# Side-chain swaps in a minibinder against a Bacillota post-transcriptional regulator

The target is a post-transcriptional regulator from Bacillota, or possibly one domain of it.

Target sequence: MTKEEIWEMTLPRYLRNDIEAYVKGVEENSSLLDCLWGEVYGSINSALYSYVISDEQARFLRKKYLGINLEDDEHVD

Starting binder sequence: SLAEKFKRDFREVGKRILDSKKRSGSDPEVIERSLKVLGSHYANFKPIGKDRLSEEEKEEVTNVYLENVEKILSN

Predicted structure:
Amino acid sequence: MTKEEIWEMTLPRYLRNDIEAYVKGVEENSSLLDCLWGEVYGSINSALYSYVISDEQARFLRKKYLGINLEDDEHVD
Amino acid sequence: SLAEKFKRDFREVGKRILDSKKRSGSDPEVIERSLKVLGSHYANFKPIGKDRLSEEEKEEVTNVYLENVEKILSN
């Protein structure tokens, strides 16, 4: 198991549940996939703004599961 | 700013959900779940924004949420 996988096991249950549902929805080609995506997005934000995870950790989850670039998009030139 | 982050987040989720609704042919299950997602994002925002945003900033975020809801119900 990677360090990231171990840390993900410590995430709040609501966030892990939403991630699991989205991953399952991708596997099953769910018609609700974009809604499941939105639920993960919301749960990441909930954890972030409740100080359960850091900005860096939120960016990691958004990139890994949702395919989103960094919040500021790094503004890489 | 925190207000700009919430507005951007709401706009990104709203765009994705609206695209999904259109792709589904306005499937009632997709619409219902979309409204739930938007409502959950707004419900999570309210306590965070309560003491950290001005009344004007709260209104701006609320308006983005309402725009998203209107689009889901209208389109």

All structures, and all verdicts on whether a swap helps, harms or maintains binding, are computed rather than measured.

## Trial 1

Problem: Binder Val37, in helix 2, rests against the target's Cys35, Gly38 and Glu39. What does swapping Val37 to Ile do?

Solution: It brings a large predicted loss, and the starting design stays. The variant cannot be placed on the target with confidence, so its contacts are unknown. The helices probably sit too close at target Gly38 to admit another methyl group.

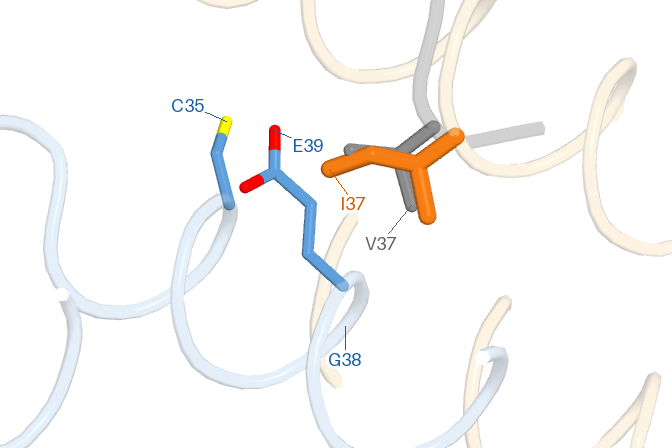
Val37 to Ile, with the old side chain in gray, the new one in orange and target Cys35, Gly38 and Glu39 in blue. Dashes in these pictures mark polar contacts in a single prediction; the discussion ignores those that don't recur across predictions.

## Trial 2

Problem: Binder His41, in helix 2, hydrogen-bonds to the backbone of target Gly38 and Gly42 and touches target Tyr41 and Gly42. How does His41 to Lys fare?

Solution: The variant is a poorer predicted binder and is set aside. Lysine only grazes target Gly42, although binder Asp9 gains contacts with target Asn45 and Tyr49. A full positive charge may be hard to accommodate against this uncharged patch.

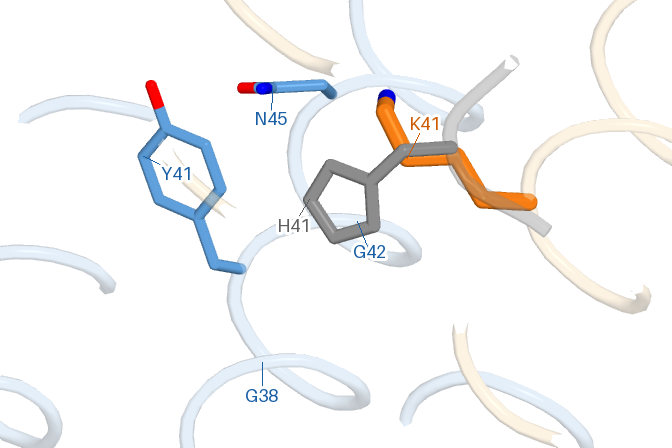
His41 to Lys, beside target Gly38, Tyr41, Gly42 and Asn45.

## Trial 3

Problem: Binder Glu12, in helix 1, only brushes target Tyr41. What follows from Glu12 to Ile?

Solution: The swap is predicted to strengthen binding and is carried forward. Isoleucine lies against target Trp37 and Tyr41. Binder Asp9 gains a hydrogen bond to target Tyr49, while binder His41 loses its bond to target Gly42. Covering the aromatic rings with a nonpolar side chain plausibly helps, at least in this version of the binder.

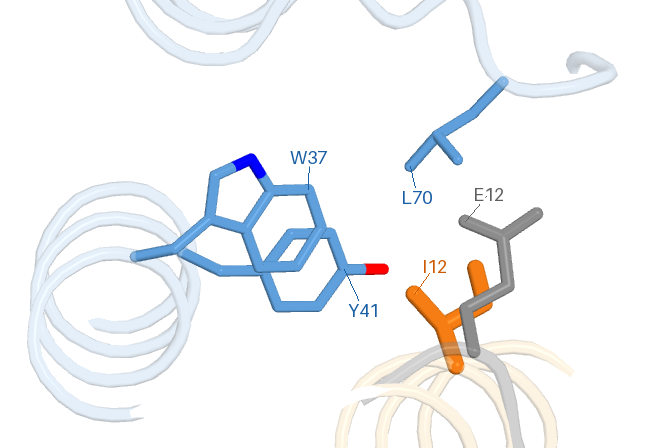
Glu12 to Ile, with target Trp37, Tyr41 and Leu70.

## Trial 4

Problem: Binder Ile12 now meets target Trp37 and Tyr41. How does Ile12 to Lys compare with the best design so far?

Solution: The result is a predicted loss, so Ile12 remains. Lysine still reaches target Tyr41 but leaves Trp37. Reduced nonpolar contact may contribute, as may the positive charge introduced near the binder's own Arg8 and Arg16.

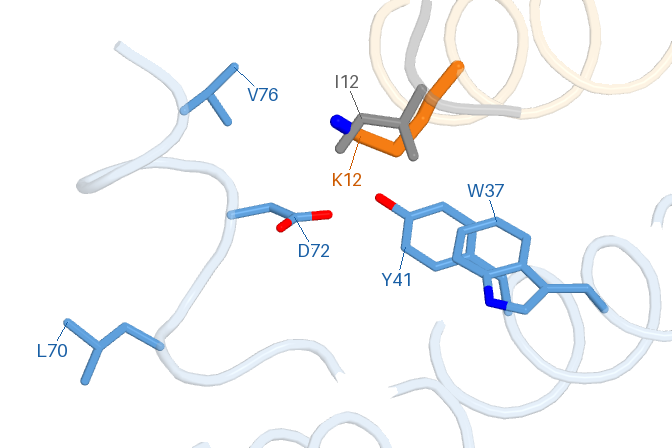
Ile12 to Lys, among target Trp37, Tyr41, Leu70, Asp72 and Val76.

## Trial 5

Problem: Binder Phe45, in helix 2, has no persistent contact with the target. Does Phe45 to Leu matter?

Solution: It gives a large predicted gain and joins Ile12 in the best design so far. Leucine also lacks a consistent target contact in this model, but other residues shift. Binder Lys5, Asp9 and Ile48 gain packing against target Val76, Asn45 and Ser46, respectively. Binder His41 leaves target Tyr41, and binder Asn44 loses a hydrogen bond to target Ser46. The effect seems indirect, with the smaller side chain perhaps letting the helices settle better against the target.

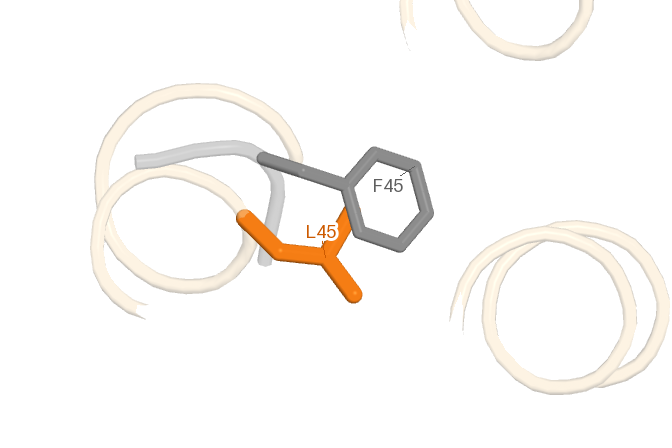
Phe45 to Leu, with no target residue near enough to draw.

## Trial 6

Problem: Binder His41 now touches target Gly42 and hydrogen-bonds to the backbone of target Gly38. What comes of His41 to Gln?

Solution: Predicted binding is about the same, and His41 is retained. Glutamine forms no lasting target contact, and binder Asp9 loses its hydrogen bond to target Tyr41. The histidine's contacts thus appear dispensable here, suggesting that the earlier loss has more to do with lysine itself.

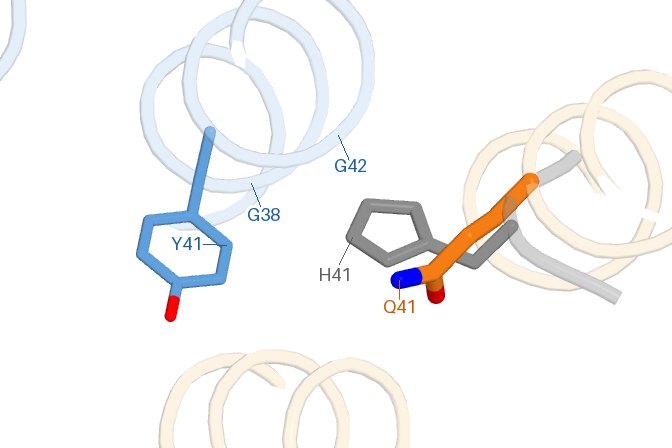
His41 to Gln, facing target Gly38, Tyr41 and Gly42.

## Trial 7

Problem: Binder Arg8, in helix 1, makes only glancing contact with target Tyr41, Tyr49, Leu70 and Glu71. What is the effect of Arg8 to Pro?

Solution: The variant is a far poorer predicted binder and is dropped. No reliable bound arrangement emerges. Proline lacks the backbone NH that a helix needs for hydrogen bonding, so it probably distorts helix 1 and displaces the neighboring interface residues.

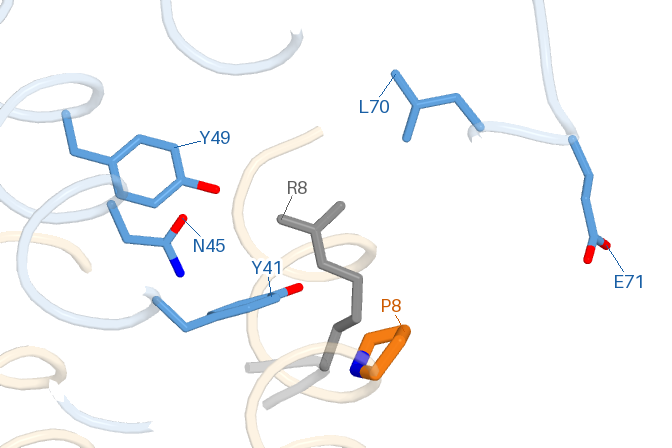
Arg8 to Pro, with target Tyr41, Asn45, Tyr49, Leu70 and Glu71.

## Trial 8

Problem: Binder Val13, in helix 1, nestles against target Gly38 and Tyr41. How does the design respond to Val13 to Arg?

Solution: The swap is predicted to weaken binding greatly, so Val13 stays. Arginine keeps those contacts and hydrogen-bonds to the backbone of target Gly38, while binder Val30 and Arg33 reach target Leu32. However, binder Lys5 leaves target Val76, binder Ile17 leaves target Cys35, and binder Asp9 loses its hydrogen bond to target Tyr41. A long, charged side chain in this tight space likely forces the interface out of position.

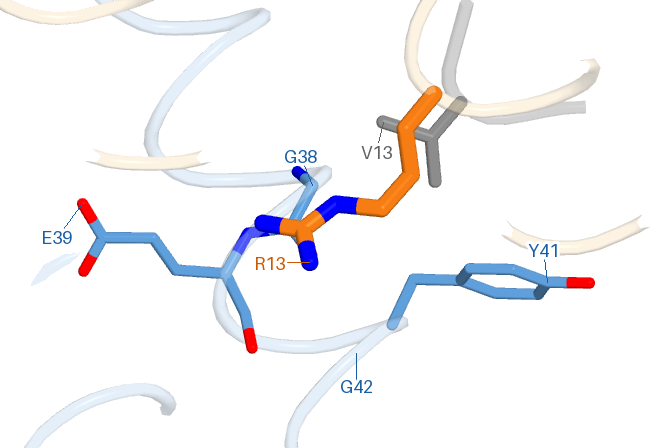
Val13 to Arg, beside target Gly38, Glu39, Tyr41 and Gly42.

## Trial 9

Problem: Binder Lys5, in helix 1, lies along target Tyr49 and Val76. What happens with Lys5 to Gln?

Solution: A predicted loss follows, and Lys5 is kept. Glutamine preserves the packing, and its backbone hydrogen-bonds to target Tyr49, so the contacts do not explain the result. One possibility is that lysine's positive charge suits the target's acidic tail.

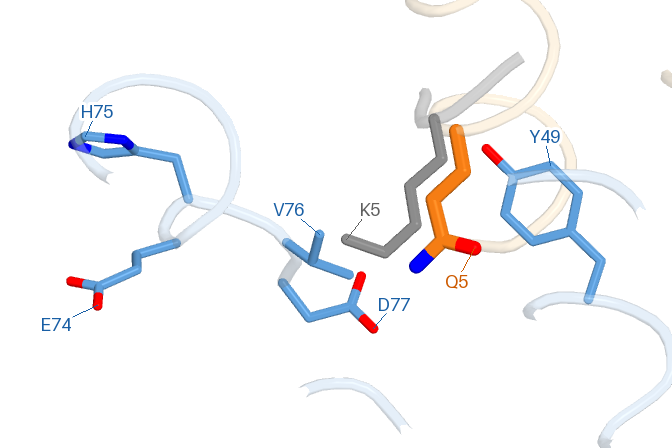
Lys5 to Gln, with target Tyr49, Glu74, His75, Val76 and Asp77.

## Trial 10

Problem: Binder Ile17, in helix 1, touches target Cys35. Does Ile17 to Leu make a difference?

Solution: The variant is a better predicted binder, and Leu17 is carried forward with Ile12 and Leu45. Leucine touches the same cysteine, so the contacts offer no clear explanation. It favors helices more than isoleucine does, and its different branching may fit more comfortably.

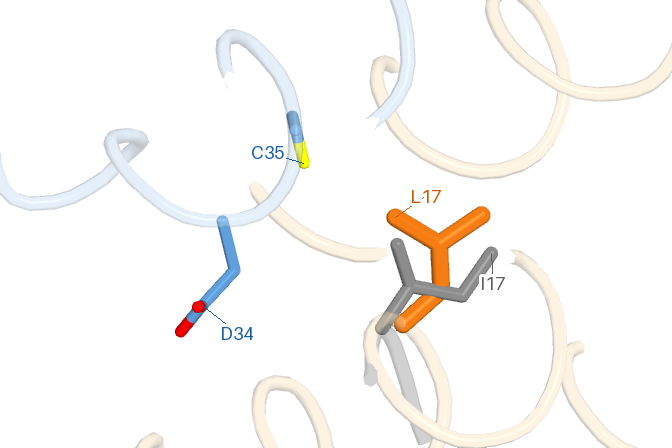
Ile17 to Leu, next to target Asp34 and Cys35.

## Trial 11

Problem: Binder Ser20, late in helix 1, sits against target Asp34. What does Ser20 to Arg bring?

Solution: Predicted binding holds level, and Ser20 stays. Arginine still meets target Asp34 and hydrogen-bonds to the backbone of target Ser31. The backbone of binder Lys5 also bonds to target Tyr49, and binder Ile48 reaches target Ser50. The cost of immobilizing a flexible side chain may offset these additions.

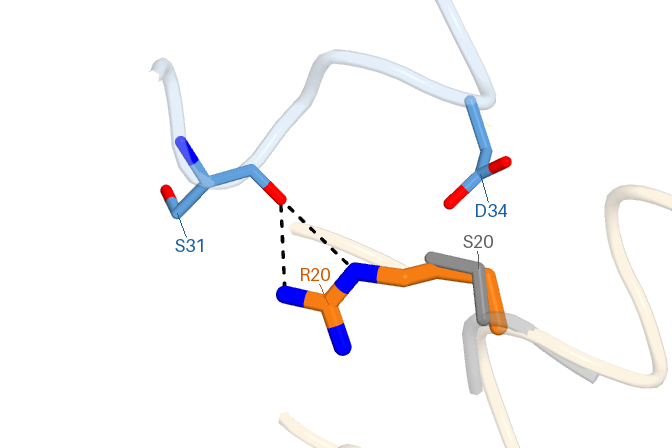
Ser20 to Arg, near target Ser31 and Asp34.

## Trial 12

Problem: Binder Asp9, in helix 1, touches and hydrogen-bonds to target Tyr41, Asn45 and Tyr49. How does Asp9 to Lys turn out?

Solution: The predicted loss is large, and Asp9 remains. Lysine touches the same residues without the hydrogen bonds, and its charge comes close to target Arg62. Binder Leu45 also loses a contact with target Tyr49 that is present in the best design so far. Lost hydrogen bonds and charge repulsion probably both contribute.

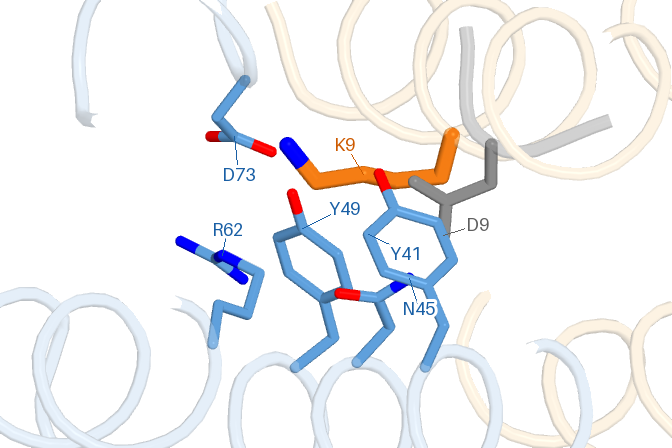
Asp9 to Lys, among target Tyr41, Asn45, Tyr49, Arg62 and Asp73.

## Trial 13

Problem: Binder Glu70, in helix 3, makes no sustained target contact. What results from Glu70 to Lys?

Solution: Predicted binding is essentially unchanged, and the swap is not adopted. Lysine does not engage the target either, so the reversed charge is probably too distant to matter.

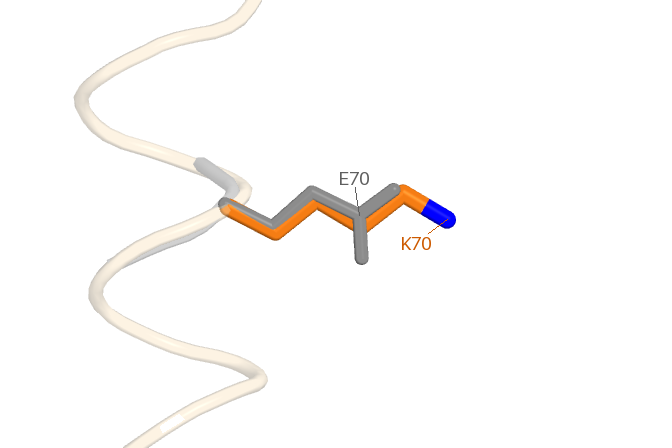
Glu70 to Lys, with no target residue within drawing distance.

## Trial 14

Problem: Binder Ser34, in helix 2, lightly touches target Cys35. Where does Ser34 to Thr lead?

Solution: It is predicted to weaken binding, so Ser34 is kept. Threonine's contact with the cysteine is also marginal. Binder Leu17 reaches target Asp34, and binder His41 hydrogen-bonds to the backbone of target Gly38. Meanwhile, binder Asp9 loses packing against target Asn45 and Tyr49, and binder Val13 leaves target Gly38. The added methyl group may nudge helix 1 out of place.

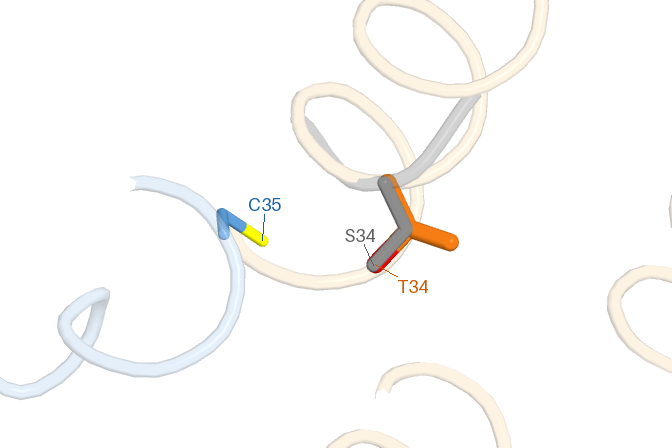
Ser34 to Thr, beside target Cys35.

## Trial 15

Problem: Binder Ile12 covers target Trp37 and Tyr41. With Leu17 and Leu45 now in the binder, what does Ile12 to Glu do?

Solution: There is little predicted change, and Ile12 stays. Glutamate touches target Tyr41 but not Trp37, and binder Asp9 loses packing against that tyrosine. The backbone of binder Lys5 gains a hydrogen bond to target Tyr49, and binder Ile48 meets target Ser50. The advantage of isoleucine in trial 3 apparently depends on the rest of the binder.

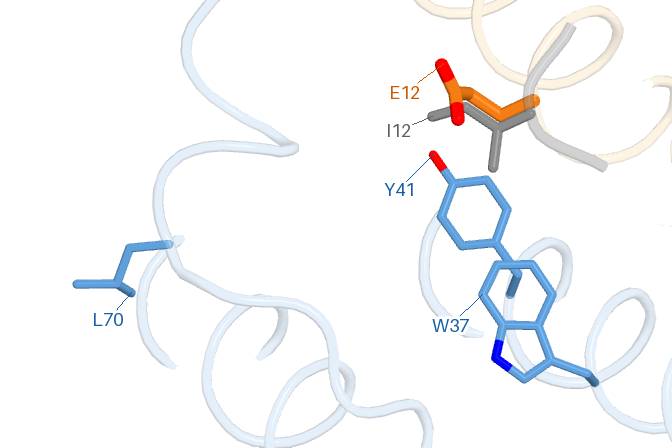
Ile12 to Glu, with target Trp37, Tyr41 and Leu70.

## Trial 16

Problem: Binder Phe6, in helix 1, leans on target Tyr49. How does Phe6 to Leu compare?

Solution: This makes a poorer predicted binder, and Phe6 is retained. Leucine still reaches the tyrosine, but binder Asp9 loses packing against target Asn45 and Tyr49, and binder Ile48 leaves target Ser46. The larger aromatic ring probably supports the surrounding interface.

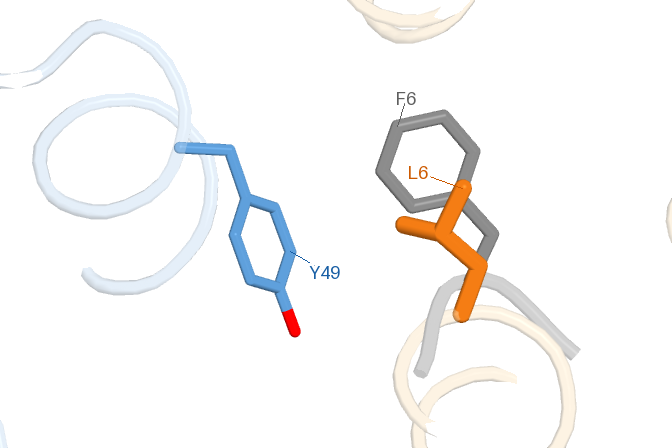
Phe6 to Leu, next to target Tyr49.

## Trial 17

Problem: Binder Arg33, in helix 2, touches target Cys35 and forms a salt bridge with target Glu39. What follows from Arg33 to Lys?

Solution: The two designs are predicted to bind about equally, so Arg33 stays. Lysine keeps the cysteine contact without the salt bridge, and binder Asp9 loses packing against target Tyr41. The bridge may add little, as is common where water competes for charged groups.

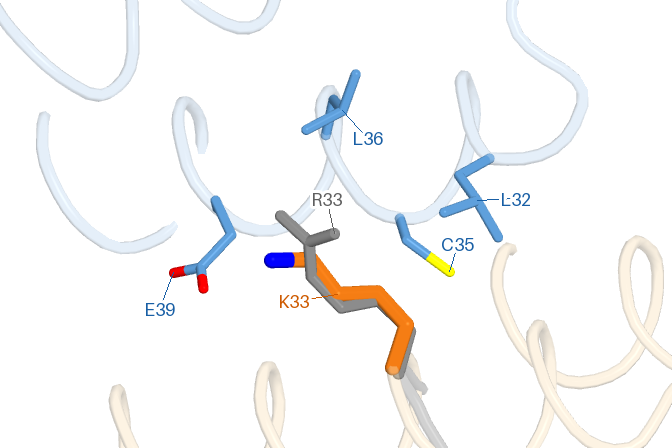
Arg33 to Lys, with target Leu32, Cys35, Leu36 and Glu39.

## Trial 18

Problem: Binder Glu29, early in helix 2, rests on target Leu32. Does Glu29 to Gln alter anything?

Solution: The swap is predicted to be roughly neutral and is not kept. The similarly shaped glutamine makes the same contact, which probably does not depend on charge.

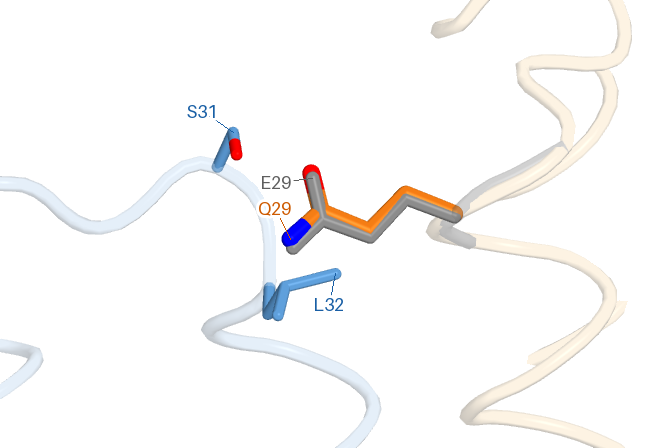
Glu29 to Gln, near target Ser31 and Leu32.

## What this target wants from a binder

The best design overall combines Glu12 to Ile, Ile17 to Leu and Phe45 to Leu. It is a far better predicted binder than the start, with a confidently modelled interface.

Its sequence is: SLAEKFKRDFRIVGKRLLDSKKRSGSDPEVIERSLKVLGSHYANLKPIGKDRLSEEEKEEVTNVYLENVEKILSN

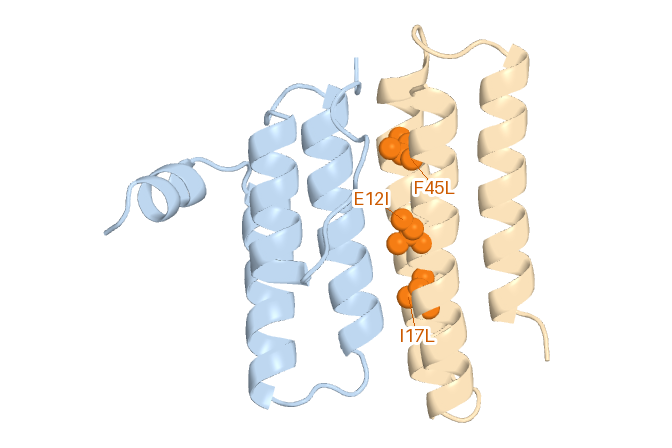
The whole final complex, with the target in pale blue, the binder in pale orange and side chains that differ from the start as orange spheres.

The predictions favor a binder that lays helices 1 and 2 along the target helix running from Asp34 to Ser50. Its polar center is binder Asp9, a short, acidic side chain that hydrogen-bonds to target Tyr41, Asn45 and Tyr49. Beside target Tyr49, they favor an aromatic Phe6 and a positive Lys5 on the binder. Opposite target Gly38, they favor compact, nonpolar valines at binder positions 13 and 37.

Leucine is preferred at binder position 17, against target Cys35, and especially at position 45, which touches target Tyr49 in the final model but may act mostly indirectly. Binder Ile12 covers target Trp37 and Tyr41, though glutamate does about as well once both leucines are present. The binder also tolerates Arg20, Gln29, Lys33, Gln41 and Lys70, each tried alone.

The predictions most strongly disfavor proline at binder position 8, lysine at 9, and the bulkier arginine at 13 or isoleucine at 37. They also argue against lysine at 12 or 41 and threonine in place of the small Ser34. Overall, they favor intact helices and closely fitting side chains over simply adding hydrogen bonds.